Minibinder design against the chemotaxis protein CheW

The binder covers a surface of bacterial CheW where strands carrying valine, isoleucine and proline form a hydrophobic patch, bordered by loops that bring in charged and polar side chains. The binder is a helical protein of 89 residues. Nothing here rests on measurement: all structures and effects are predicted.

Target sequence: MAESQTDPAGGNTPPLQVVSFRLFNEVYALDILYVQEIIRMLPVTHVPRAAEWIAGVINLRGQIIPLIRLASRLGLDVEQPGRNTRFMIVRGRDQGLGLIVDEVLEVLRLSPQVLEPPPSHLAHRDYIQAVSKQERGLVIVLDPQKILYHPSRHEALQEAL

Starting binder sequence: DDEEFKKKFLEALKKNDFDGVEKLLKEYYGDDFDEFAKELGDDDPKQYREVLAAFFIVTEFTLMSDDEEAHKLFDKAFEKFQKYLKKKQ

Mutations are always in the binder. Each variant is made from the best design so far and compared with it.

1. For the Tyr28His/Phe36Gln/Phe55Val/Phe78Val variant, binding to the target probably deteriorates. His28 keeps the backbone hydrogen bond to target Arg49 but no longer packs against it. Gln36 trades the ring's contacts with target Thr45, His46 and Val47 for a hydrogen bond to the His46 backbone. The new valines hardly reach target Val47, Asp94 and Gln95, and the binder shifts. Lost aromatic packing is a likely cause, though no single mutation can be blamed.

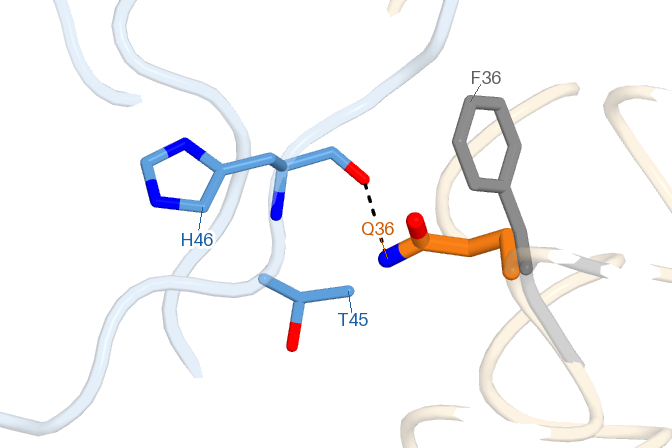
Phe36Gln near target Thr45 and His46, with the old binder laid onto the new pose, the old side chain gray, the new one orange and target residues blue. Only one of the repeated predictions is pictured each time, with dashes for its possible hydrogen bonds; only those that persist from model to model count as bonds in the text.

2. Variant Ala54Tyr leads to a large predicted loss of affinity. In helix 4, Ala54 sits against Ile64 and Pro66 on a target strand. The tyrosine meets target Val47 and Val57 instead, the binder moves, and its Glu50 loses a hydrogen bond to the target Ile64 backbone. The site appears too tight for a ring.

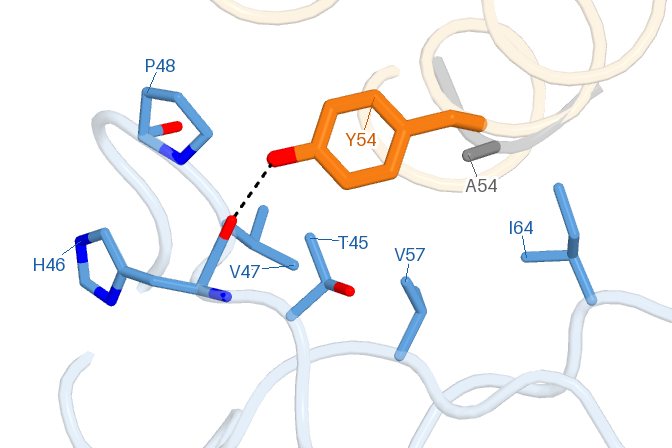
Ala54Tyr near target Val47, Val57 and Ile64, with the old binder laid onto the new pose.

3. For this binder, Ile57Pro/Thr62Arg/Asp75Ser/Phe78His is predicted to hinder binding severely. The variant cannot be placed reliably on CheW, so its contacts are unknown. In the starting design, Ile57 rests on target Pro66, Thr62 hydrogen-bonds to the target Ala51 backbone, Asp75 pairs with target Arg93, and Phe78 lies against target Asp94 and Gln95. Proline may disrupt helix 4, and arginine may be too long for the threonine's place.

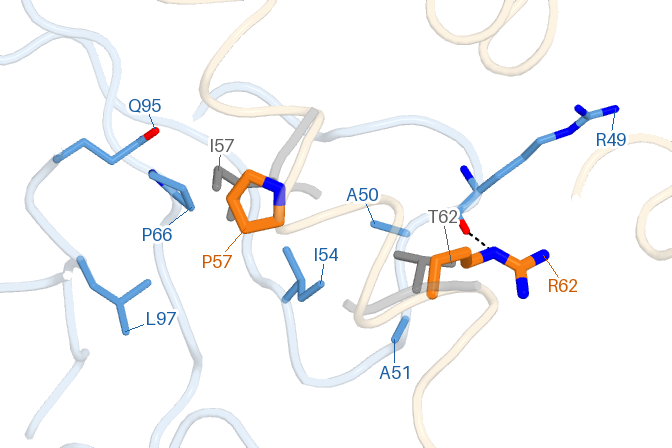
Thr62Arg and Ile57Pro, with target Ala50, Ala51 and Pro66.

4. The expected effect of Val58Met on affinity is detrimental. Val58, in helix 4, touches target Ala50 and Ile54. Methionine spreads across target Val47, Ile54, Val57 and Pro66, but binder Glu50 loses its hydrogen bond to the target Ile64 backbone. The longer side chain may unseat the helix, so wider contact need not mean a better fit.

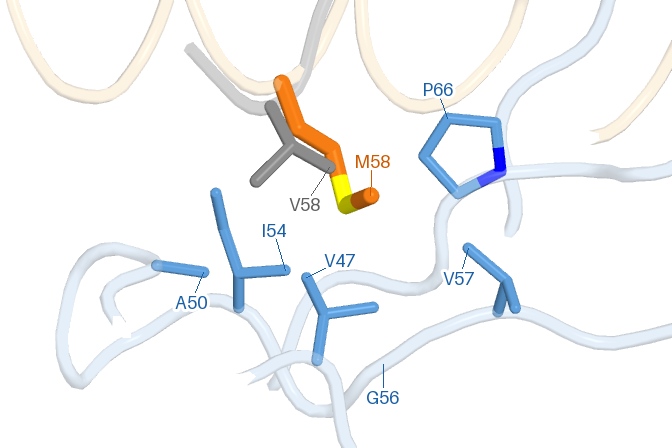
Val58Met among target Val47, Ala50, Ile54, Val57 and Pro66.

5. For the Asp32Glu/Phe61Ile/Thr62Ile/Phe78Ile variant, binding probably deteriorates sharply. No dependable model of the complex emerges. The original residues meet CheW at Pro48, at the hydrophobic cluster of Trp53, Leu97 and Leu148, at Ala50 and Ala51, and at Asp94 and Gln95, respectively. Removing both rings and the threonine hydroxyl plausibly costs packing and a hydrogen bond.

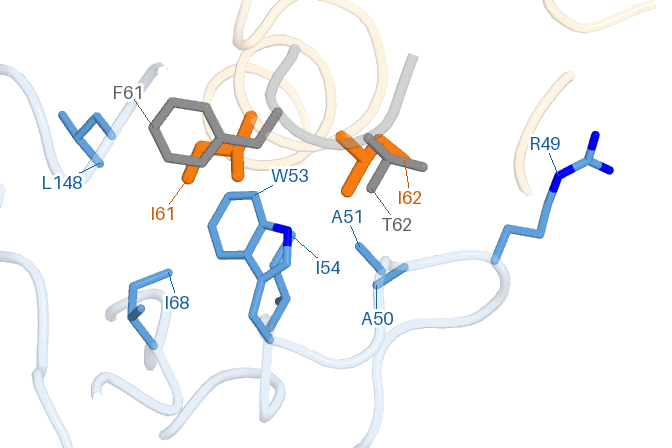
Phe61Ile and Thr62Ile, with target Ala50, Ala51, Trp53 and Leu148.

6. Variant Glu68Pro brings a predicted gain in affinity. Glu68, early in helix 5, only grazes target His150, whereas proline rests against target Ser152. Elsewhere, binder Tyr29 gains contact with target Val47, while binder Phe36 leaves that valine and binder Asp32 leaves target Pro48. Proline often suits the first turn of a helix and may steady this one. The mutation is carried forward.

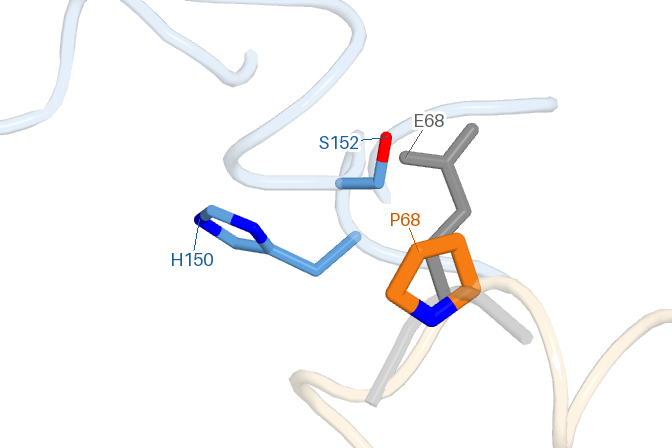
Glu68Pro beside target His150 and Ser152.

7. For this binder, Tyr28Ile/Tyr29Glu/Gln47Met/Ala54Val is predicted to hinder binding greatly. Ile28 lacks the backbone hydrogen bond to target Arg49, Glu29 meets target Pro48 instead of Val47, and Met47 gives up a hydrogen bond to target Asn59. Val54 keeps the alanine's partners, target Ile64 and Pro66. The lost bonds, a charge near the hydrophobic patch or crowding by valine could each contribute.

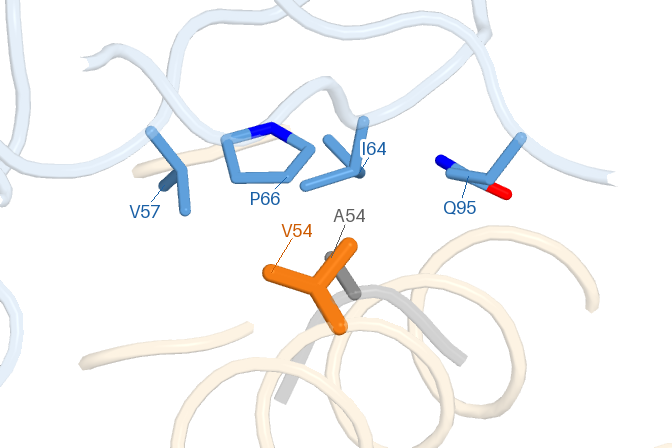
Ala54Val with target Val57, Ile64 and Pro66.

8. Essentially no effect on affinity is expected from Tyr29Trp. In helix 2, the tyrosine touches target Val47, and the larger indole also reaches target Arg49 and Ala50. However, binder Asp2 loses its salt bridge to that arginine and binder Val58 its contact with that alanine. Gains and losses seem to cancel, and the mutation is not kept.

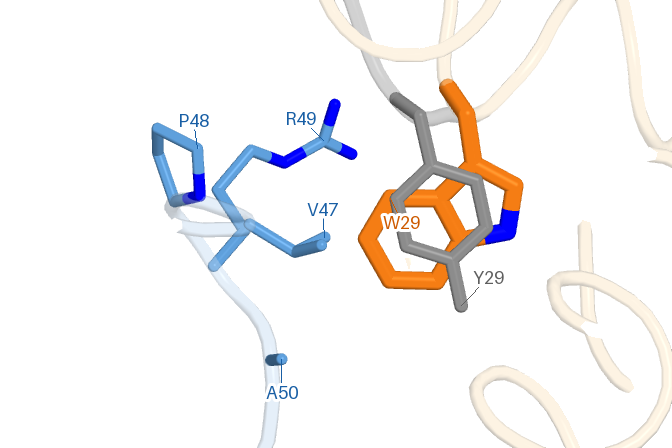
Tyr29Trp beside target Val47, Pro48, Arg49 and Ala50.

9. For the Tyr29His/Phe36Asn/Gln47Asp/Phe78Arg variant, binding probably deteriorates. His29 and Asn36 hydrogen-bond to the target backbone at Pro48 and His46, but His29 leaves target Val47, and Asp47 loses the glutamine's hold on target Asn59 and Gly62. Arg78 forms a salt bridge with target Asp94 while approaching the like charge of target Arg93. The new polar contacts apparently do not repay these costs.

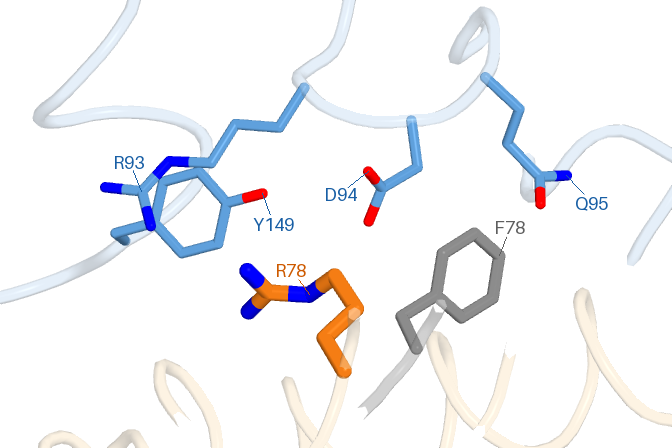
Phe78Arg with target Arg93, Asp94 and Gln95.

10. Variant Tyr29Phe/Glu50Ala/Val58Leu/Pro68Ala gives a large predicted loss of affinity. Its position on CheW is too uncertain for new contacts to explain this. The alanines shorten side chains that rested on target Ile64 and Ser152, and Phe29 removes the hydroxyl from the ring beside target Val47. Leu58, like methionine earlier, may be too large for the valine's site.

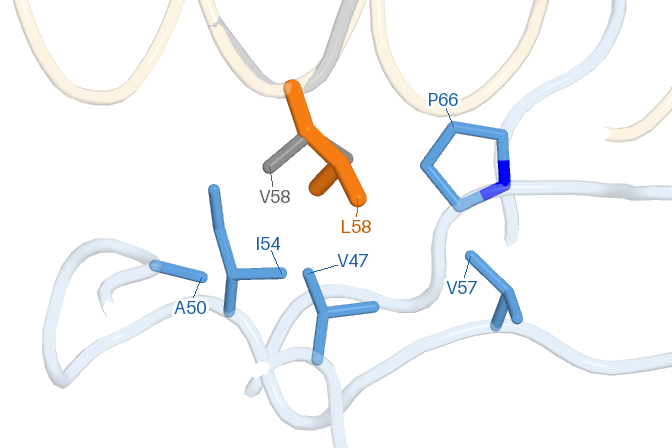
Val58Leu near target Ala50, Ile54 and Pro66, with the variant laid onto the earlier design's pose.

11. For this binder, Phe36Leu/Phe61Met/Lys72Glu/Asp75His is predicted to help binding. Leu36 keeps the contact with target Thr45. Met61 stays on target Trp53 and exchanges target Leu97, Leu148 and Tyr149 for Ile54 and Pro66. In helix 5, where Lys72 and Asp75 made little contact, Glu72 forms a salt bridge with target Arg93, and His75 lies against target Arg93 and Asp94, hydrogen-bonding to the latter. A better match to this charged loop may explain the gain, though methionine could contribute. All four mutations are carried forward.

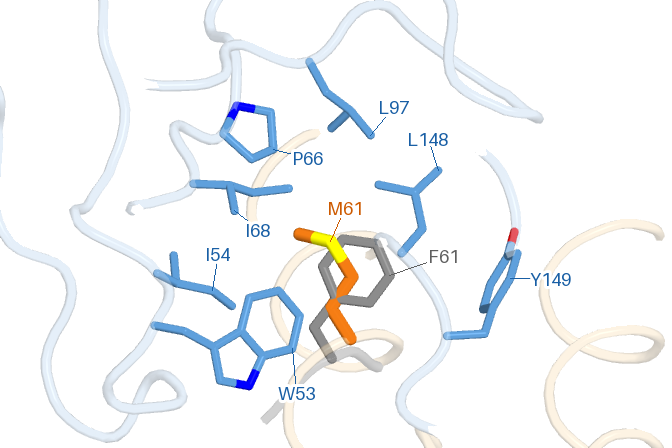
Phe61Met among target Trp53, Ile54, Pro66, Leu97 and Leu148.

12. No appreciable effect on affinity is expected from Lys15Asn. Neither side chain at this helix 1 position makes lasting contact with CheW, which fits the outcome. Lys15 stays.

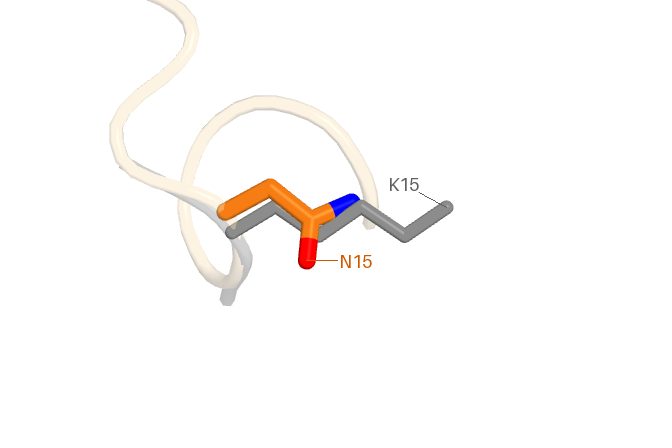
Lys15Asn, with no target residue near enough to be drawn.

13. For the Gln47Leu/His75Gln/Phe78Tyr/Leu85Ala variant, binding probably deteriorates a great deal. Leu47 still touches target Gly62, binder position 85 remains off the interface, and Tyr78 adds a hydrogen bond to target Gln95. Gln75, however, loses the histidine's packing and hydrogen bond with target Asp94, and binder Glu72 loses its salt bridge to target Arg93. A looser hold on this loop is a plausible cause.

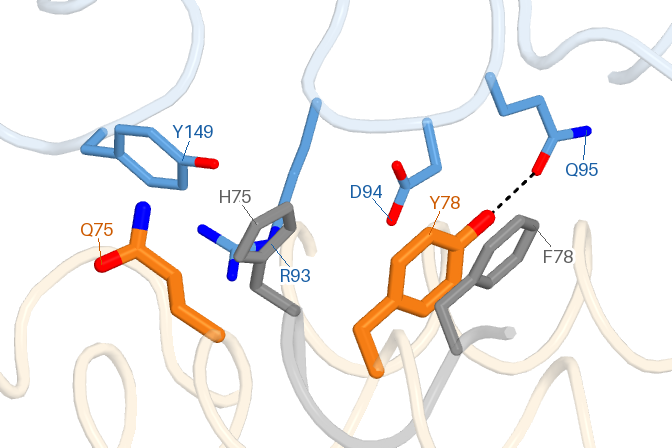
Phe78Tyr and His75Gln beside target Arg93, Asp94 and Gln95.

14. Variant Tyr29Trp/Leu40Val/Ser65Asp/Phe78Tyr yields a predicted gain in affinity. Ser65, in the loop between helices 4 and 5, simply rests on target His150. Asp65 forms a salt bridge with target Arg73 and hydrogen-bonds to the His150 backbone through both its side chain and its main chain. Trp29 covers target Val47, Arg49 and Ala50, and Tyr78 hydrogen-bonds to target Gln95, while Val40 gives up most of the leucine's packing. Since Tyr29Trp looked neutral alone and Phe78Tyr also appeared in a poorer variant, Asp65 is a likely contributor, but it is not isolated. All four mutations are carried forward.

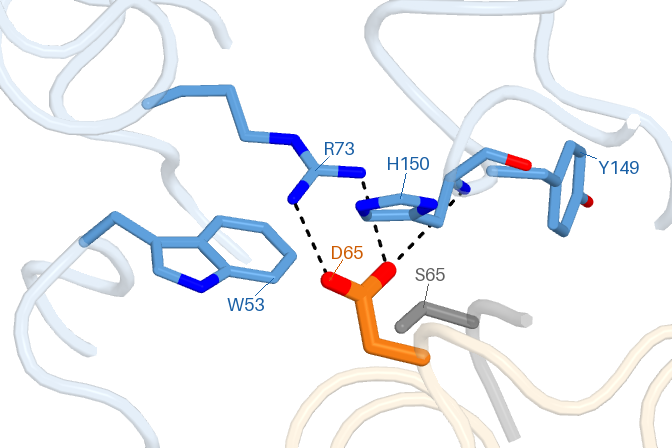
Ser65Asp with target Trp53, Arg73, Tyr149 and His150.

15. For this binder, Phe56Ala is predicted to hinder binding. Neither residue at this helix 4 position has a stable contact with CheW, and the only loss is between binder Asp66 and target His150. The contacts explain little, but the ring may support the binder's own fold.

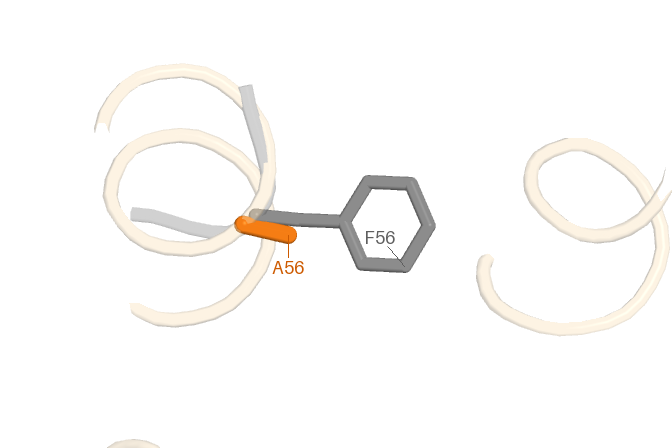
Phe56Ala, with no target residue close enough to show.

16. The expected effect of Ala53Lys/Asp65Glu/Asp66Trp/Glu69Asn on affinity is detrimental. Lys53 gains a salt bridge to target Asp94 and a hydrogen bond to target Gln95, while Asn69 stays off the interface. Glu65 bonds to target Trp53 and Ser152 in place of Arg73 and His150, and Trp66 also leaves that histidine. Binder Glu60 replaces Glu72 as the partner of target Arg93. Disturbing the binder loop's attachment may outweigh the additions.

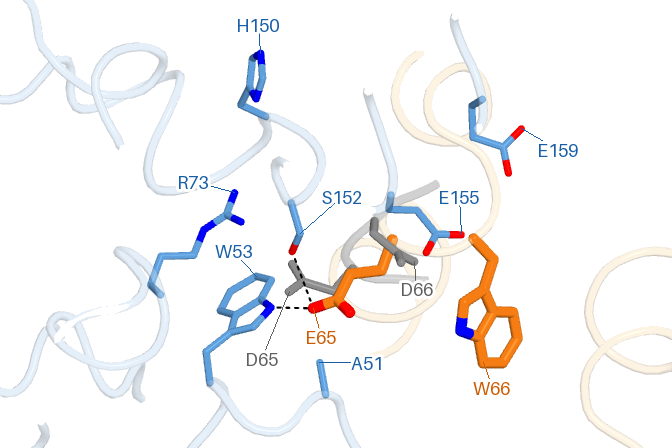
Asp65Glu and Asp66Trp, with target Trp53, Arg73, His150 and Ser152.

17. For the Glu60Val/Thr62Phe/Pro68Asn/His75Glu variant, binding probably deteriorates severely. Val60 removes a negative charge near target Asp94, but Phe62 loses the threonine's hydrogen bond to the target Ala51 backbone. Glu75 gains a salt bridge to target Arg93 while giving up target Asp94, and Asn68 only brushes target His150. The lost hydrogen bonds and the missing proline may all matter, and none of these mutations is kept.

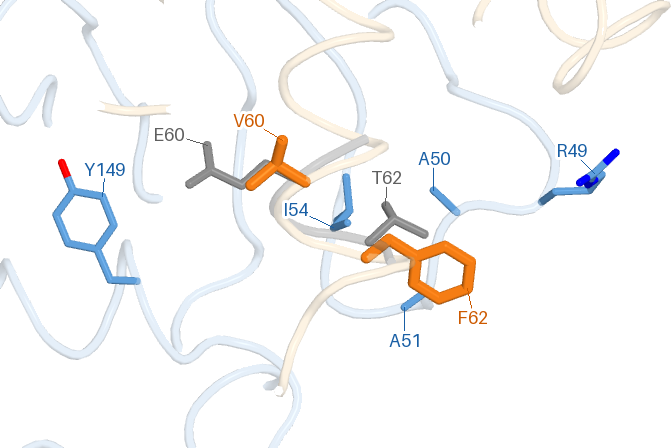
Thr62Phe and Glu60Val, with target Ala50, Ala51, Ile54 and Tyr149.

The best design overall is variant 14, which is predicted to bind far better than the start and has a confidently modelled interface. It carries Tyr29Trp/Phe36Leu/Leu40Val/Phe61Met/Ser65Asp/Glu68Pro/Lys72Glu/Asp75His/Phe78Tyr.

Final binder sequence: DDEEFKKKFLEALKKNDFDGVEKLLKEYWGDDFDELAKEVGDDDPKQYREVLAAFFIVTEMTLMDDDPEAHELFHKAYEKFQKYLKKKQ

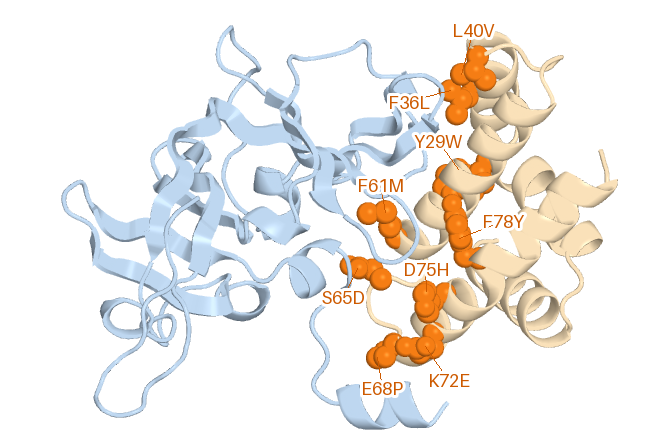
The whole final complex, with CheW pale blue, the binder pale orange and side chains that differ from the start as orange spheres.

The predictions favor a binder whose helix 4 fits closely on CheW's hydrophobic patch: small Ala54 against target Ile64, Phe55 on target Val47, Ile57 and Val58 over target Pro66, and a sizeable hydrophobic residue such as Met61 by target Trp53. Binder Thr62 adds a hydrogen bond to the target Ala51 backbone. Every variant replacing it fares far worse, though always with other mutations. Alongside, aromatic residues at binder positions 28 and 29 and a hydrophobic one at 36 suit the target loop from Thr45 to Ala50.

At the polar rim, the predictions favor binder Asp65 facing target Arg73 and His150, proline at binder position 68, and binder Glu72, His75 and an aromatic residue at 78 along target Arg93, Asp94 and Gln95. Of these, only the proline's benefit is shown by a single mutation. They disfavor enlarging binder positions 54 or 58 and trimming binder Phe56, even though it lies off the interface. Less directly, the combined mutations argue against proline within helix 4 and against exchanging interface rings for small or polar side chains.